Target, a bacterial NAD(P)-dependent oxidoreductase (possibly a single domain of it): MSKKIGFVGLGTMGFPMAVNLKKAGFEVIGYDAFKGAYTKAEAAGIRMVATLKEVAELADEAIISMVRDHAQNVGLIFGEGGLLTDHPKGKTIIVMSTLDPETMNELGKKVEEESDLRLISAAVSGGASGAQAGTLSIMTSGPEEIVKSCRPYFDAMGSNIFFYGEQPGNSQVAKLVSFRPET

Starting design, a 63-residue minibinder: MDPFYRFLIKFIKEQGIEIPSEETIKKLVEIAKKNFKNEESLRKMSKSSLKTFIKVVLQILNQ

Co-folded model of the target and the binder:
Amino acid sequence: MSKKIGFVGLGTMGFPMAVNLKKAGFEVIGYDAFKGAYTKAEAAGIRMVATLKEVAELADEAIISMVRDHAQNVGLIFGEGGLLTDHPKGKTIIVMSTLDPETMNELGKKVEEESDLRLISAAVSGGASGAQAGTLSIMTSGPEEIVKSCRPYFDAMGSNIFFYGEQPGNSQVAKLVSFRPET
Amino acid sequence: MDPFYRFLIKFIKEQGIEIPSEETIKKLVEIAKKNFKNEESLRKMSKSSLKTFIKVVLQILNQ
């Protein structure tokens, strides 16, 4: 029986990332606020669900968020009908979108204080082509044992996976420094 | 002397990176050990990737 991983946000980056998880043998439980994403995702073998509470219920250990910004992350986690609706426990939210480092730290603190979930940050680099090829650079941070437990998901999506310590914002610092212009 | 420490100091000098304090280098070594199984793993990285890794860690430690 395949391990089930939640995946919220199946846009330009998220869709190929989810496909690579599927190819690696995971059952992907997908959700997108944009209903137009569903036909393509289902044709690729992603199990699309209608609600975020279904994502949280069906995911075995982890839920990847690849949405655009902080407001969308807050909404999908804490909003009405969000991931916390049925008070899920013992699962990890993996935020893979790019946020300001201090904002990511605040989000991690809010999840820790207001839920029974964990949060880690895993910002990515490599664009849509790297996402499709499964060759993303993945810059991770959060509680070390949790980040280690998520390694198989990262291996499915990327070729260069790094751990930058306990603070979720460290992943976002790594993203900023890695793509800073020289001079 | 720790093989990670020796290798990283030599690499920092070779790349022209400002040599950090001994305390900072020890913390860099701690982080490197969480990313690389042994010194051989560091040697196998491309120079540009290793330089980027070191710069990231030094930026984090300055915060």

The target site combines a strand carrying the aromatic residues Phe162 and Phe163, the loop residue Tyr164, and a helical face formed by Asn170, Val173, Ala174 and Val177. The acidic Glu144 lies beside Phe163. Throughout, residues numbered above 100 are the target's, and all others are the binder's.

The binder's fourth helix presents Phe53, Val56, Val57, Gln59 and Ile60 to this largely nonpolar surface, while Met45, in a loop, rests on Phe162. From the second helix, Lys34 forms a salt bridge with Glu144, and Asn35 hydrogen-bonds to the backbone of Phe163.

All structures and outcomes here are computed, and no affinity has been measured. Each step is compared with the parent, the best design up to that point.

## Step 1: Position 53

Changing Phe53 to Leu is predicted to destabilize the complex. In the parent, this fourth-helix ring packs against the target's Phe162 and Tyr164. Leucine is also hydrophobic, but it is smaller and has no flat face to offer these aromatic neighbours. The variant cannot be placed reliably on the target, so poorer packing is only an inference. Phe53 stays.

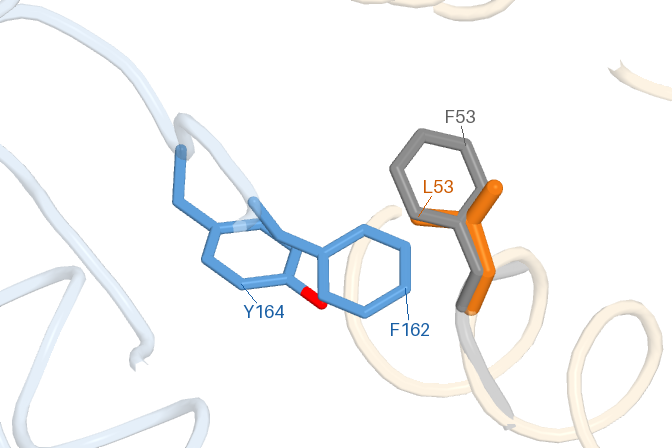
Phe53 to Leu, overlaid on the parent's pose near Phe162 and Tyr164, with the old side chain in gray, the new in orange and target residues in blue. In every panel, a dashed line is a polar contact in that particular model; the text follows the consensus of the predictions, so the two can differ.

## Step 2: Positions 35, 36, 53 and 57

Asn35 to Lys, Phe36 to Gln, Phe53 to Tyr and Val57 to Ala are together predicted to destabilize the complex. Lysine lacks the short amide with which Asn35 meets the Phe163 backbone, and alanine offers Tyr164 less surface than valine does. Phe36, in a loop, only grazes Phe162, whereas Phe53 packs against it. With an uncertain pose and simultaneous changes, no single cause can be identified, and the set is discarded.

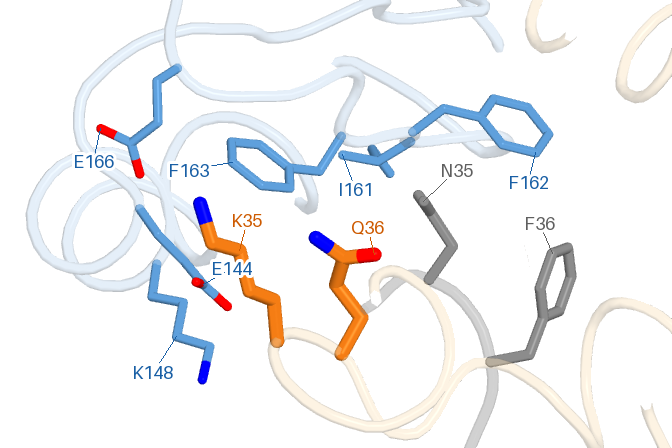
Asn35 to Lys and Phe36 to Gln, overlaid on the parent's pose near Glu144, Phe162 and Phe163.

## Step 3: Position 53

On its own, Phe53 to Tyr is predicted to destabilize the complex. The ring that meets Phe162 and Tyr164 survives but acquires a hydroxyl, which needs both room and a hydrogen-bonding partner. It may find neither here, although the new pose is too uncertain to tell. Aromatic character alone appears insufficient.

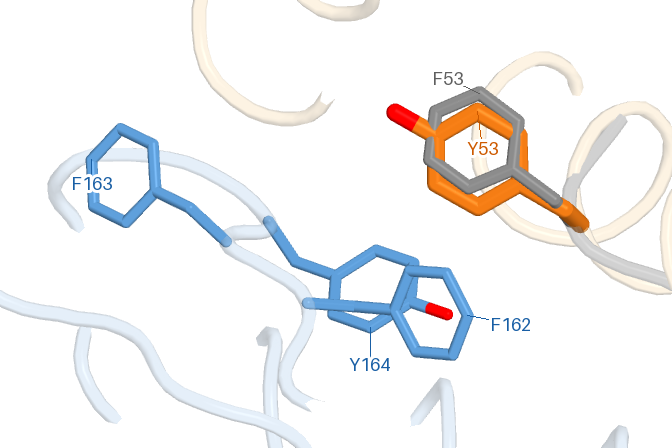
Phe53 to Tyr, shown with Phe162, Phe163 and Tyr164.

## Step 4: Position 53

With Phe53 changed to Met, the prediction is a less stable complex. Methionine can adapt to many hydrophobic surfaces, but its flexible chain loses freedom on binding and covers less area than a ring. That may make it a poor partner for Phe162 and Tyr164, though no dependable binding geometry emerges.

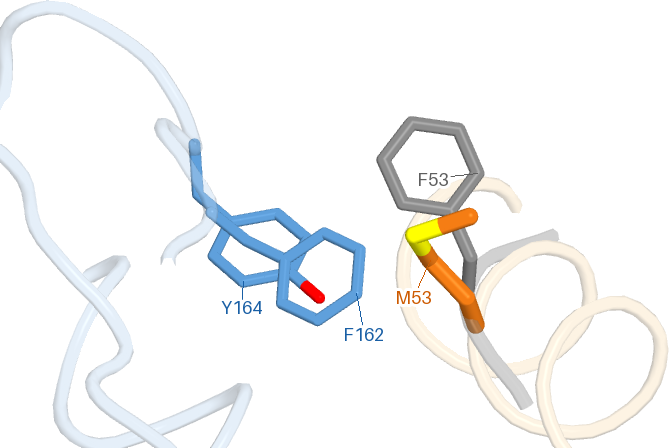
Phe53 to Met, overlaid on the parent's pose beside Phe162 and Tyr164.

## Step 5: Position 53

Phe53 to Ile is predicted to destabilize the complex. Isoleucine branches close to the backbone and may not span Phe162 and Tyr164 as the phenyl ring does. Its actual contacts are unresolved, and the parent is unchanged.

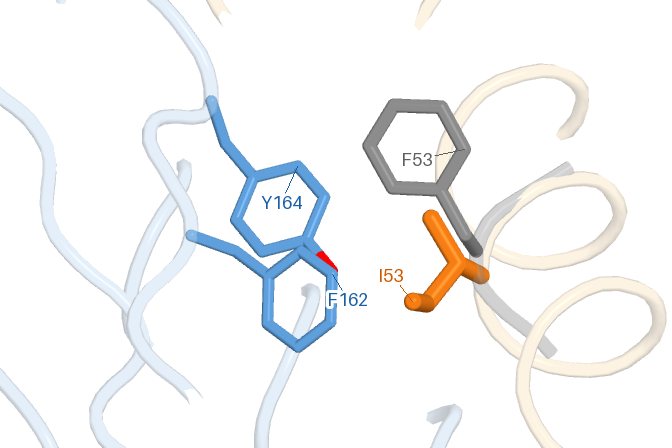
Ile in place of Phe53, superimposed on the parent's pose with Phe162 and Tyr164.

## Step 6: Position 60

Replacing Ile60 with Lys is expected to destabilize the complex. Near the end of the fourth helix, Ile60 sits against Tyr164, Asn170 and Val173, none of which is charged. Lysine plausibly trades a compact nonpolar fit for a charge that is costly to shield from water. The variant has no trustworthy pose, and Ile60 is retained.

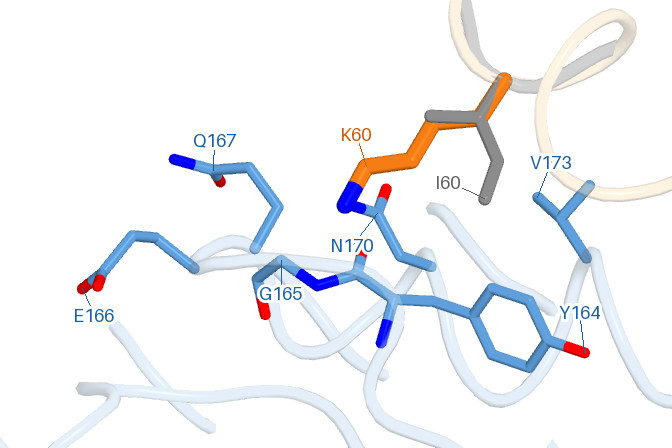
Ile60 to Lys, overlaid on the parent's pose near Tyr164, Asn170 and Val173.

## Step 7: Position 53

A less stable complex is predicted for Phe53 to Val. The smallest replacement tried here, valine probably falls short of Phe162 and Tyr164, although its placement is again uncertain. Taken together, these substitutions suggest that the site prefers the size and flatness of an unsubstituted phenyl ring.

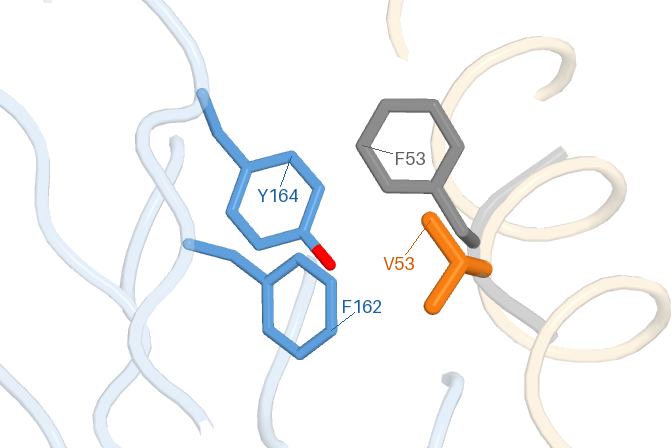
Phe53 to Val, laid over the parent's pose next to Phe162 and Tyr164.

## Step 8: Position 52

Thr52 to Leu is predicted to destabilize the complex. This fourth-helix threonine only brushes the target's Ser178, and a larger nonpolar group may be ill suited to that polar neighbour. So light a contact does not really explain the result, and the variant yields no reliable pose. Thr52 remains.

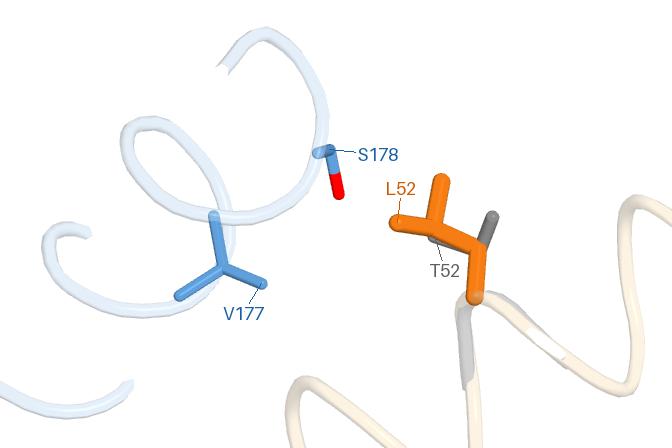
Thr52 to Leu, overlaid on the parent's pose near Val177 and Ser178.

## Step 9: Positions 55, 56, 57 and 63

The combination of Lys55 to Trp, Val56 to Trp, Val57 to Ile and Gln63 to Trp is predicted to destabilize the complex. In the parent, Val56 fits against Tyr164, Ala174 and Val177, and Val57 against Tyr164. Lys55 skims Val177 and Glu182, and the terminal Gln63 skims Val173. So much added bulk could crowd the helix away from the target, but the pose is undetermined and no change is isolated. None is kept.

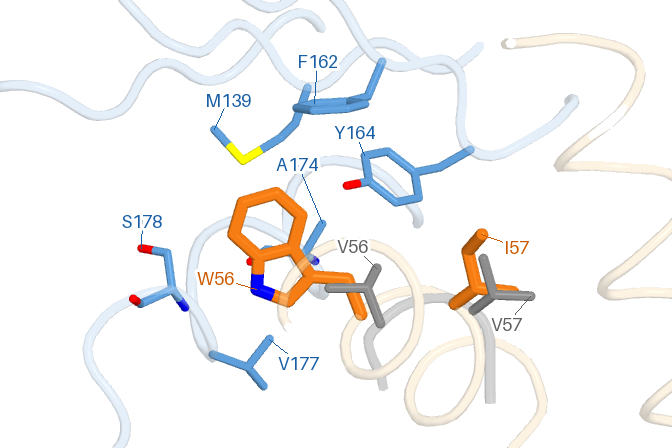
Val56 to Trp and Val57 to Ile, with target residues including Tyr164, Ala174 and Val177.

## Step 10: Position 31

Changing Ile31 to Leu is predicted to stabilize the complex. From the second helix, isoleucine makes only glancing contact with Phe163, whereas leucine packs against both Phe163 and Tyr164. The two side chains are isomers, so the gain probably comes from shape: leucine branches one carbon farther out, bringing its methyl groups toward the rings. This variant becomes the parent.

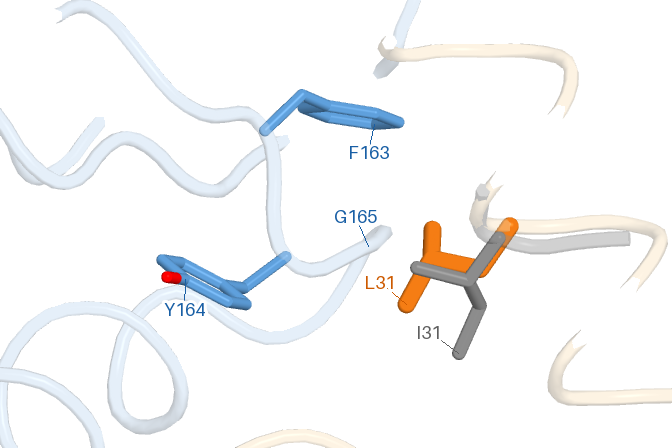
Ile31 to Leu, shown with Phe163, Tyr164 and Gly165.

## Step 11: Positions 35, 51, 59 and 60

Made together, Asn35 to Leu, Lys51 to Tyr, Gln59 to Ser and Ile60 to Gln are predicted to destabilize the complex greatly. Leucine's side chain cannot hydrogen-bond to the Phe163 backbone. Serine is short for covering Val173 and Val177, and glutamine puts a polar group where Ile60 meets Tyr164, Asn170 and Val173. Lys51 has no consistent target contact to lose. Several of these changes could contribute, and no credible pose is available to distinguish them. The Leu31 parent stands.

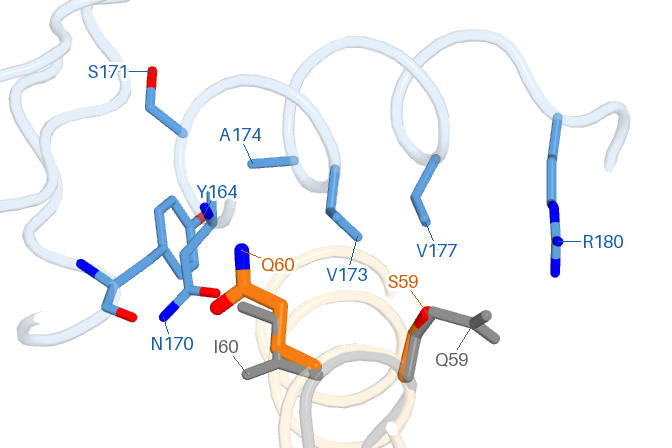
Ile60 to Gln and Gln59 to Ser, overlaid on the parent's pose near Tyr164, Asn170, Val173 and Val177.

## Step 12: Position 56

Val56 to Lys is predicted to stabilize the complex greatly. Lysine packs against the same residues as valine: Tyr164, Ala174 and Val177. Elsewhere, Asn35 gains packing against Phe162, and Gln63 against Val173, which suggests that the binder seats itself more closely.

Lysine's slender hydrocarbon stem can lie along a nonpolar surface while its charged tip reaches water. That may be what happens here, but no new salt bridge appears, and the contacts only partly explain so large a gain. Lys56 is carried forward.

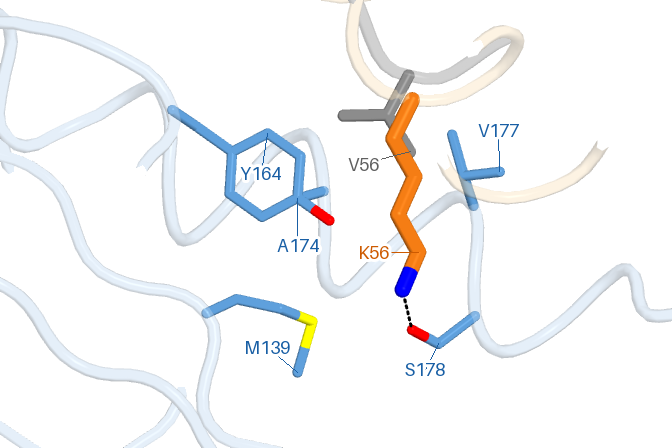
Val56 to Lys, shown with Met139, Tyr164, Ala174, Val177 and Ser178.

## Step 13: Position 56

When Lys56 is changed to Leu, a much less stable complex is predicted. Leucine might seem a natural partner for Tyr164, Ala174 and Val177, yet the variant has no well-defined pose. Like valine, it is branched, shorter than lysine and uncharged. Reach, slenderness or the charged tip may therefore matter more here than hydrophobicity. The parent keeps Lys56.

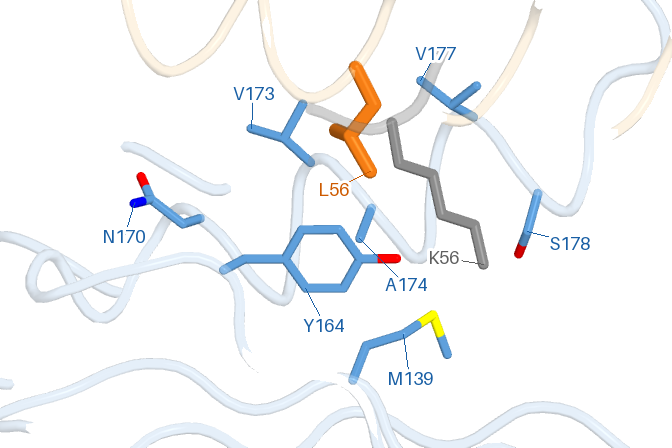
Lys56 to Leu, with target residues including Tyr164, Ala174 and Val177.

## Step 14: Positions 24, 36, 49 and 59

Thr24 to Asn, Phe36 to Trp, Ser49 to Thr and Gln59 to Lys are jointly predicted to stabilize the complex. Phe36 packs on Phe162 in this parent, and tryptophan keeps that contact with a broader ring system. In the fourth helix, Thr49 has a methyl group that serine lacks and makes a new contact with Phe162. Lys59 lies against Val173 and Val177 as glutamine did, presumably using its stem. Position 24, in the second helix, has no steady target contact in either form.

Fuller coverage of Phe162 is a reasonable explanation, but the credit belongs to the set, all of which enters the parent.

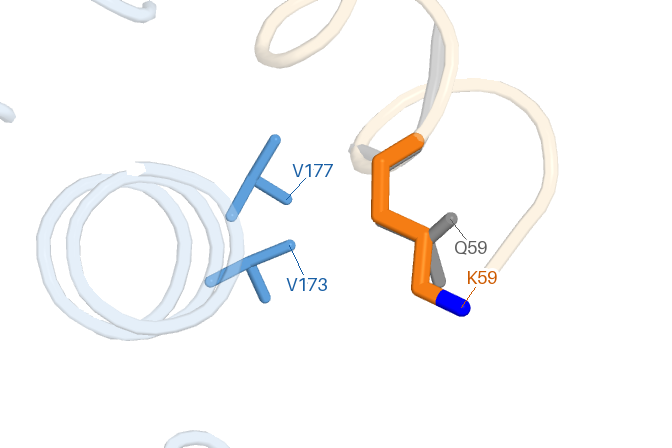
Gln59 to Lys, shown with Val173 and Val177.

## Step 15: Positions 34, 51, 56 and 63

Lys34 to Ser, Lys51 to Leu, Lys56 to Ile and Gln63 to Lys are together predicted to destabilize the complex greatly. Ser34 still packs on Phe163, but the salt bridge with Glu144 gives way to a hydrogen bond. Leu51 loses lysine's light touch on Glu182, and position 63 exchanges faint contacts with Glu102 and Asn170 for one with Val173. Ile56 retains Tyr164, Ala174 and Val177 as partners.

The lost salt bridge and the return to a branched residue at 56 are both plausible causes, and this step cannot separate them. The changes are dropped.

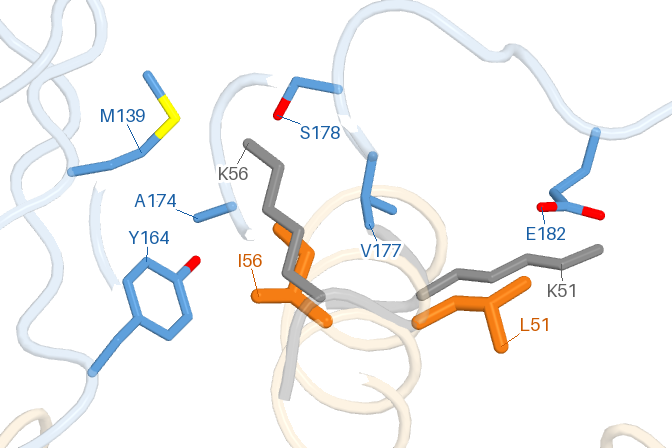
Lys56 to Ile and Lys51 to Leu, with target residues including Tyr164, Ala174, Val177 and Glu182.

## The resulting design

The best design comes from step 14: MDPFYRFLIKFIKEQGIEIPSEENIKKLVELAKKNWKNEESLRKMSKSTLKTFIKKVLKILNQ

It differs from the start at Asn24, Leu31, Trp36, Thr49, Lys56 and Lys59. Its interface is modelled with confidence, and its complex is predicted to be far more stable than the starting one.

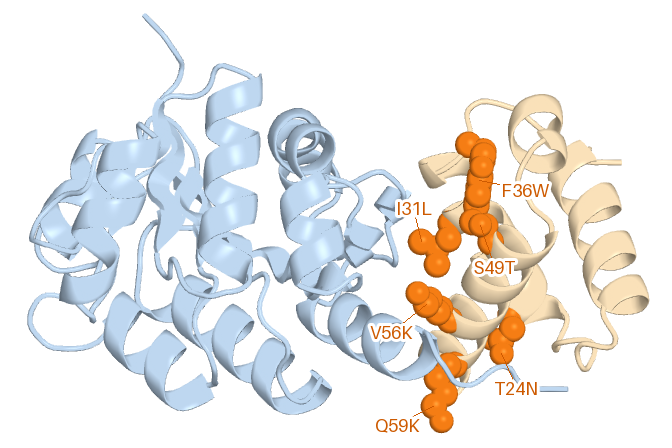
The final complex, with the target in pale blue, the binder in pale orange and side chains that differ from the start as orange spheres.

## What this target wants

The predictions favor closely fitted nonpolar cover for the target's aromatic residues. The binder's Phe53 serves Phe162 and Tyr164, Leu31 reaches Phe163 and Tyr164, and Val57 and Ile60 add further packing on Tyr164. Trp36 and Thr49 flank Phe162, though their individual value is untested.

Along the target's helix, the predictions favor long, unbranched side chains with charged tips, clearly at Lys56 and more tentatively at Lys59. They also support keeping the polar anchors, Lys34 to Glu144 and Asn35 to the Phe163 backbone, although neither was changed alone.

The choices to avoid, on these predictions, are aliphatic residues or tyrosine at 53, lysine at 60, leucine at 52, branched hydrophobic residues at 56, and several bulky additions at once along the fourth helix. At this site, side-chain shape appears to count for more than added hydrophobicity.